Client: How does a nanobody grip a patch where greasy aromatic rings sit among charged side chains? My target is the bacterial addiction module toxin RelE: MRPERPLLWVASSKRDYREFPSRVQDGFGFELYLAQTGQHPPSAKPLRGFGSGTLELVEDFDGDTYRTVYTVRFGEAIYVLHAFKKKSKRGIKTPQSDIDLIRRRLRDAEQDHAQRFKKESKR

The starting nanobody is: QLQLVESGGGLVQAGGSMRLSCAASRNFFFYFMGWHRQAPGKQRELVAKIIRDYTDYADSVKGRFTISRDNTKNTVYLQMNSLKVEDTAVYYCAAWRPGGYEEYWGQGTQVTVSS

A model of the two together, with the target as the first chain:
Amino acid sequence: MRPERPLLWVASSKRDYREFPSRVQDGFGFELYLAQTGQHPPSAKPLRGFGSGTLELVEDFDGDTYRTVYTVRFGEAIYVLHAFKKKSKRGIKTPQSDIDLIRRRLRDAEQDHAQRFKKESKR
Amino acid sequence: QLQLVESGGGLVQAGGSMRLSCAASRNFFFYFMGWHRQAPGKQRELVAKIIRDYTDYADSVKGRFTISRDNTKNTVYLQMNSLKVEDTAVYYCAAWRPGGYEEYWGQGTQVTVSS
């Protein structure tokens, strides 16, 4: 079988994702699988201000826009940082409160990665 | 709630072919659908999986087994060719979301390959 990096959910990101319409969860589920196998999901774009390793997926459904932000920065895993609904259809910037949450959860992901995938060298 | 029902199993001669079907009670388009098998005295193993148009196979069945999906019928198929005695097992259909464990299981269908 092709190797798949584990998909790890930071804080409430899985709960928030599970509140999306089923069609949205299905669409993101496919794209997250592509990311896990090292492929580029079709809707993935780097999130502005976060470098090239933190990306946003987009799904439009029934007049609403849904976003899922994940990072591949930490090597052994894909971390899902935030899942949220945005009512704008015109490409308005991600609200600052969502940006602040993503930054905090990126730090949480870094800490989790250091603990979960700790190397045994030097110990 | 997803319900899965397997069919198509039975007795087949070595070198023969068989197609298994797994009917799903609803369409979960971006769920993984997969086939596991469990031979007597062995652990259950994943042999094939599909999500959308992406497929993957255990090395033991590559080139002999083909997984496919008909979304209009909510059905997943396992075409098994060049069957060997060691393919004898109960075959289970399963479904799961990416990053999860298998959430839904069928009851299984017996495949017996005779020499």

Consultant: It has to cover nonpolar surface without burying charges unpaired. The site combines a helix bearing target D26, F30 and Y33 with the target's N-terminus. All structures and binding effects here come from computation, not measurement. Numbering runs sequentially along each chain, with no antibody scheme.

Client: What does D56W do in the binder's CDR2?

Consultant: Predicted binding is about unchanged, so the start remains the running best. Aspartate lies against target M1 and R2, hydrogen-bonding to the latter's backbone, while tryptophan finds no lasting partner. The pose shifts and binder L46 leaves target M1, but a new salt bridge from binder R97 to target D26 may compensate.

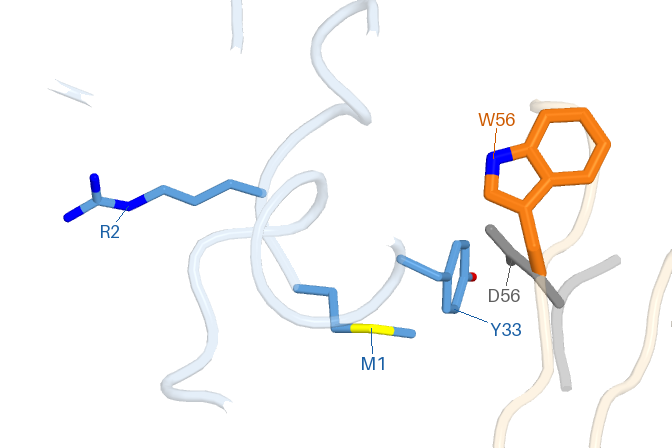
D56W beside target M1, R2 and Y33, with the old side chain gray, the new one orange and target residues blue. Throughout, dashed lines are the polar contacts of just the one model drawn; the description keeps to bonds found in a majority of the models.

Client: And R52W, in the same loop?

Consultant: The modelled interaction gets weaker. Arginine rests against target F30, and a rigid indole may fit there less well, though this variant cannot be placed reliably.

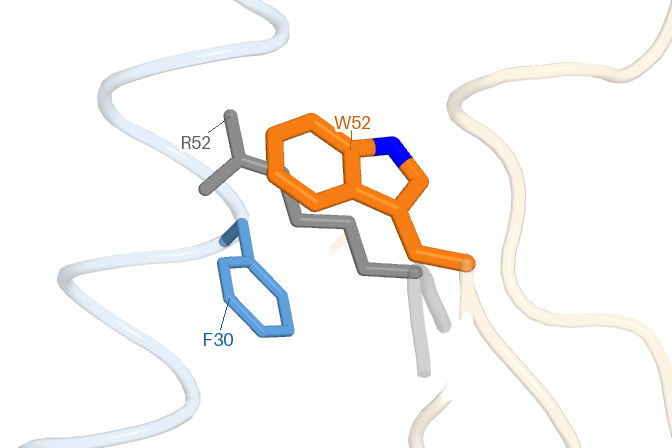
R52W beside target F30.

Client: What about K49Q, also in CDR2?

Consultant: It is predicted to bind much more weakly. Lysine touches target M1 and forms a salt bridge with target E4. Neutral glutamine cannot supply that charge, a plausible cause, although the new pose is uncertain.

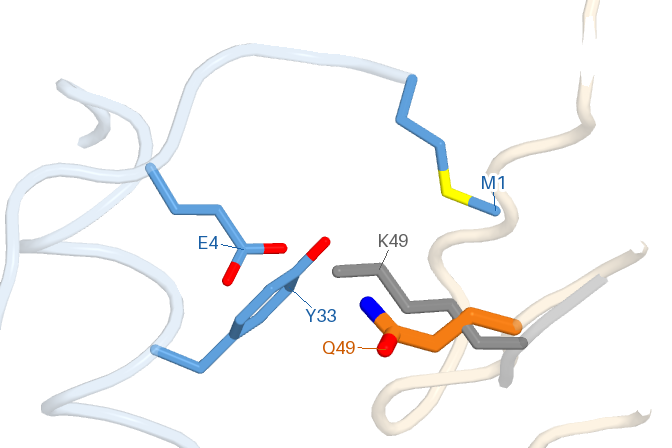
K49Q laid onto the earlier pose, with target M1, E4 and Y33.

Client: How does K49A fare?

Consultant: It is computed to be strongly unfavorable. No dependable pose emerges, but alanine has neither the reach nor the charge to pair with target E4.

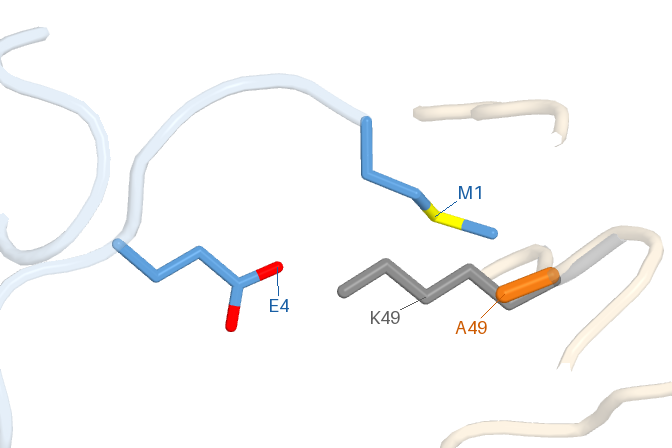
K49A laid onto the earlier pose, with target M1 and E4.

Client: And K49N?

Consultant: That is expected to reduce affinity, though less severely, and its uncertain pose cannot explain the difference. All three neutral replacements lose ground, suggesting that the positive charge matters.

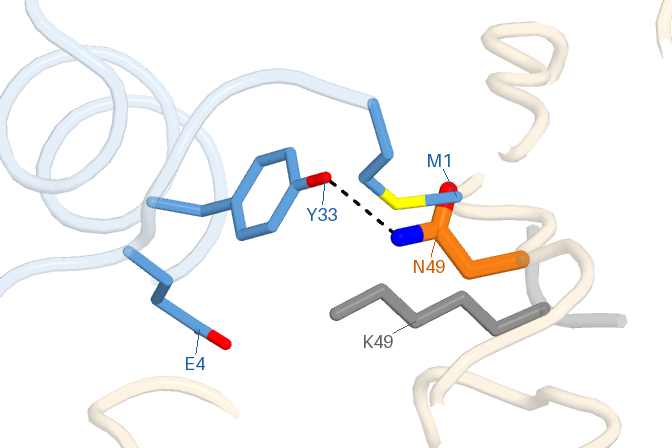
K49N with target M1, E4 and Y33.

Client: What happens with Y57K, further along CDR2?

Consultant: The modelled interaction stays about level, and the edit is not kept. Either side chain only grazes target M1, so there is probably little to gain or lose.

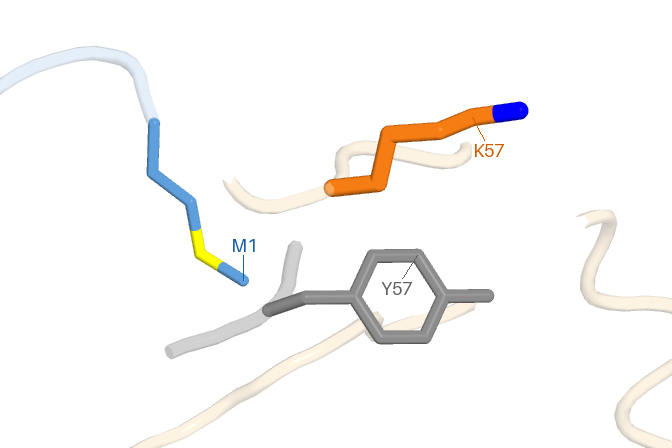
Y57K beside target M1.

Client: What about F28R in CDR1?

Consultant: This variant is predicted to bind much more tightly and becomes the running best. Phenylalanine has no stable contact, and arginine only brushes target S22. The benefit may be indirect: binder R97 gains a salt bridge with target D26, and binder Y101 settles against target R18.

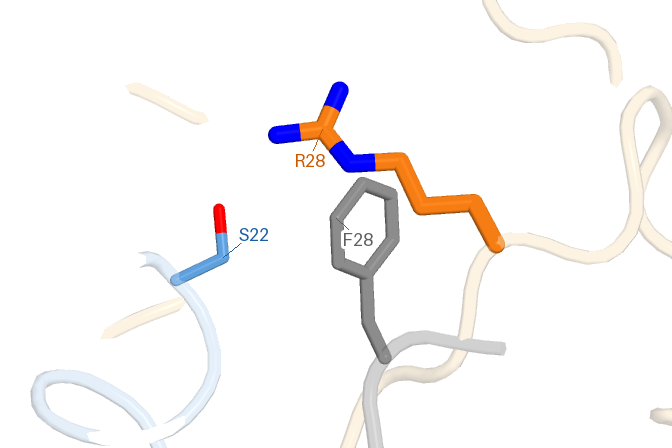
F28R near target S22, with the old binder laid onto the new pose.

Client: And F30Y in the binder's CDR1?

Consultant: The modelled interaction gets weaker, so phenylalanine stays. It skims target D26, whereas tyrosine lies against target R23 and D26. Those added contacts do not explain the loss.

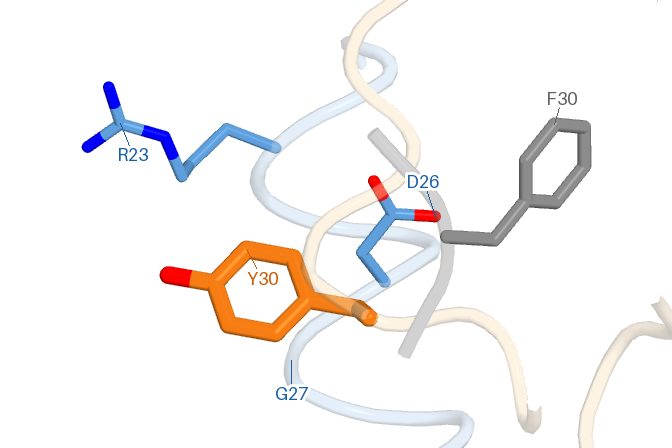
F30Y near target R23, D26 and G27, with the old binder laid onto the new pose.

Client: What does G99L do in CDR3?

Consultant: It is expected to enhance affinity, and joins F28R in the running best. Glycine hardly reaches target W9 and K14, while leucine presses against both, probably burying more nonpolar surface. Binder K49, Y54 and P98 also gain contacts with target Y33, Q39 and D26, respectively.

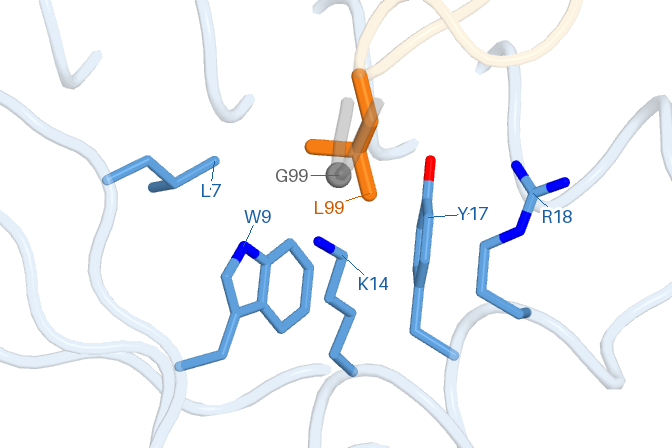
G99L among target L7, W9, K14, Y17 and R18.

Client: How about A58S in CDR2?

Consultant: Predicted affinity hardly moves, so alanine stays. Both residues only skim target M1, and the added hydroxyl appears to find no partner.

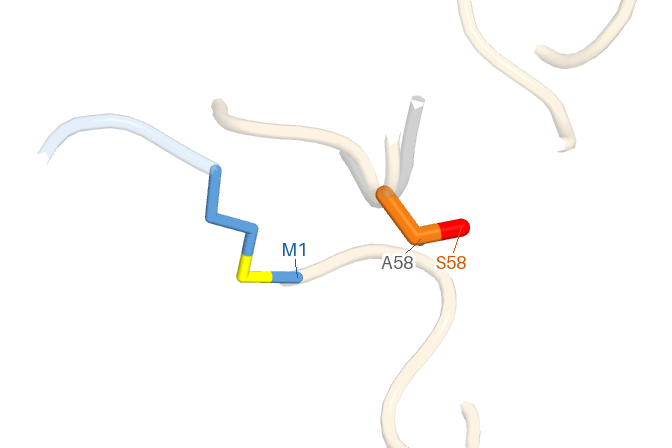
A58S beside target M1.

Client: And D56M?

Consultant: The variant is predicted to bind far more weakly. Methionine still meets target M1 but loses target R2, including the backbone hydrogen bond. The pose shifts, separating binder L46 from target M1 and binder K49 from target E4 and Y33. Aspartate may anchor this region. D56W gains the binder R97 salt bridge as a possible offset, but this running best already has it.

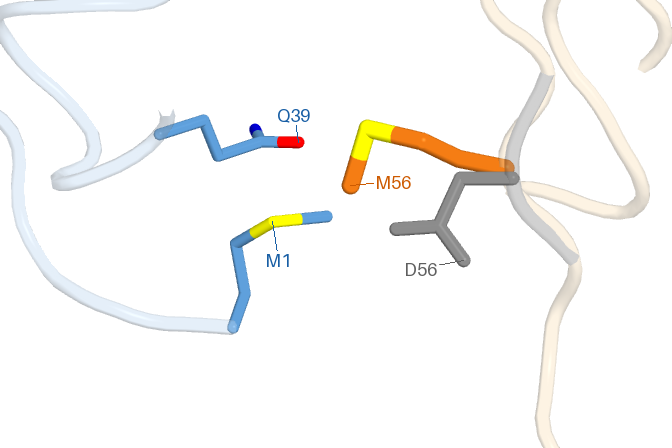
D56M near target M1 and Q39, with the old binder laid onto the new pose.

Client: What does F30Y do on the current running best?

Consultant: Here it is computed to be favorable, and it is carried forward. Phenylalanine has no persistent contact, while tyrosine nestles against target R23, D26, G27 and F30, although binder L99 leaves target W9. Only G99L separates this from the earlier F30Y variant, so leucine may seat the binder in a way that suits tyrosine.

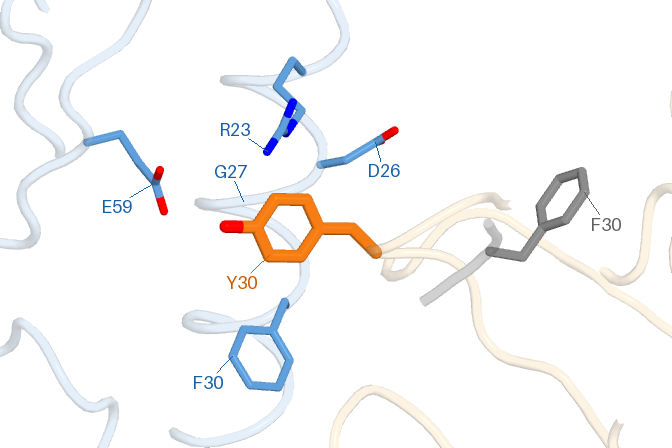
F30Y near target R23, D26, G27, F30 and E59, with the old binder laid onto the new pose.

Client: What about R97E in CDR3?

Consultant: The modelled interaction gets much weaker. Arginine hydrogen-bonds to target Q25 and pairs with target D26. Glutamate, presumably repelled by that acid, pairs with target R18 instead. The pose shifts, and despite some new contacts elsewhere, binder Y30 loses target R23, D26 and G27.

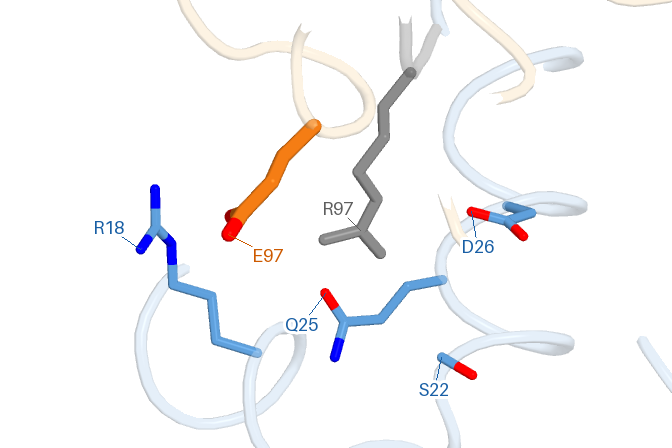
R97E with target R18, S22, Q25 and D26.

Client: And F32Y in CDR1?

Consultant: It is expected to reduce affinity sharply. Both rings meet target Y33, but binder Y30 loses target R23 and binder P98 loses target D26. The hydroxyl may be hard to accommodate, though the contacts hardly explain so large an effect.

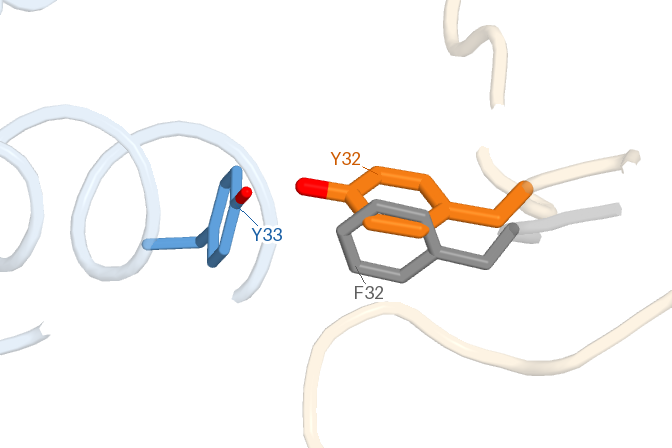
F32Y beside target Y33.

Client: How does F32I compare with the running best?

Consultant: It is predicted to bind more weakly. Isoleucine still touches target Y33, but nearby contacts rearrange, and binder R97 loses its hydrogen bond to target Q25. A branched nonpolar group seems an imperfect substitute for a flat ring.

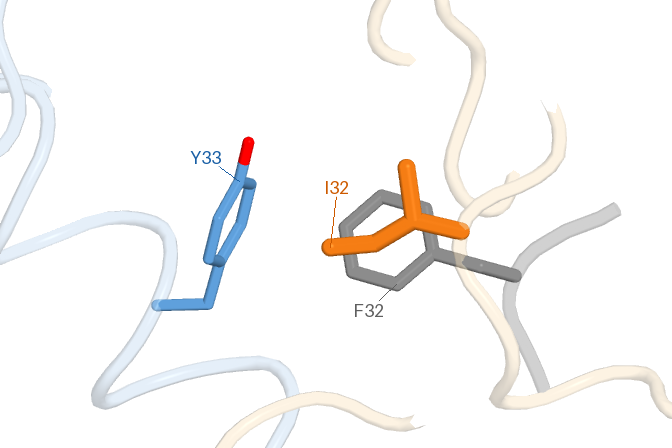
F32I beside target Y33.

Client: And F32R?

Consultant: That edit is computed to be highly unfavorable. Arginine only grazes target E4 and Y33, and binder P98 loses target F30. Together, the variants at this position suggest that both nonpolar character and ring shape count.

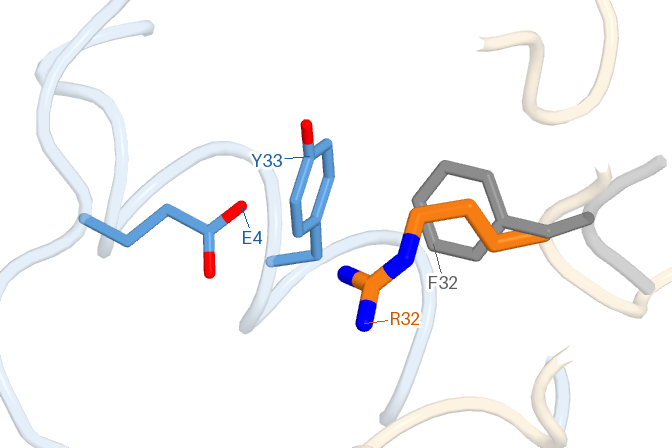
F32R with target E4 and Y33.

Client: What does R97L do?

Consultant: The modelled interaction weakens. Leucine rests against target D26 but can form neither the salt bridge nor the hydrogen bond to target Q25. Removing the charge costs less than reversing it, which fits an electrostatic role.

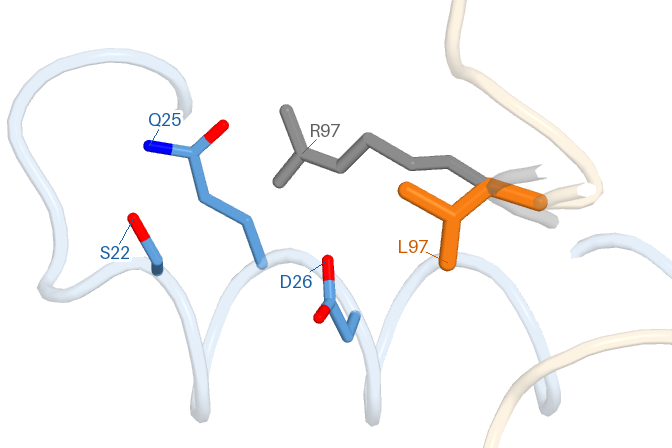
R97L with target S22, Q25 and D26.

Client: Which design comes out best overall?

Consultant: The one carrying F28R, F30Y and G99L, which is predicted to bind much more tightly than the start, with a confidently modelled interface: QLQLVESGGGLVQAGGSMRLSCAASRNRFYYFMGWHRQAPGKQRELVAKIIRDYTDYADSVKGRFTISRDNTKNTVYLQMNSLKVEDTAVYYCAAWRPLGYEEYWGQGTQVTVSS

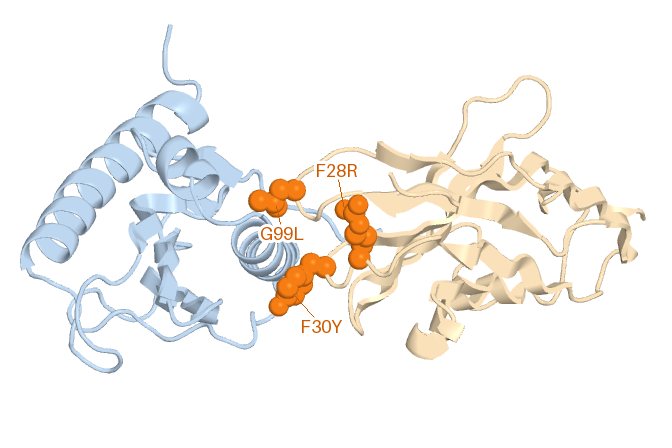
The final complex, with the target pale blue, the binder pale orange and side chains that differ from the start as orange spheres.

Client: So what does this target want from a binder?

Consultant: The predictions favor a nonpolar center flanked by positive charges. Binder F32, I51, Y54 and P98 cover target F30 and Y33 between them, with binder R52 also against target F30. Binder K49 pairs with target E4, and binder R97 with target D26, while binder D56 holds the backbone of the target's N-terminus.

They also favor arginine at binder position 28, despite little direct contact, and leucine at 99, which ends up against target L7, G29 and L32. Tyrosine at binder position 30 helps only in the variant with that leucine. They argue against removing the positive charge at binder 49 or 97, placing tryptophan at 52 or methionine at 56, and trading the plain phenyl ring at 32 for a hydroxylated, branched or charged side chain.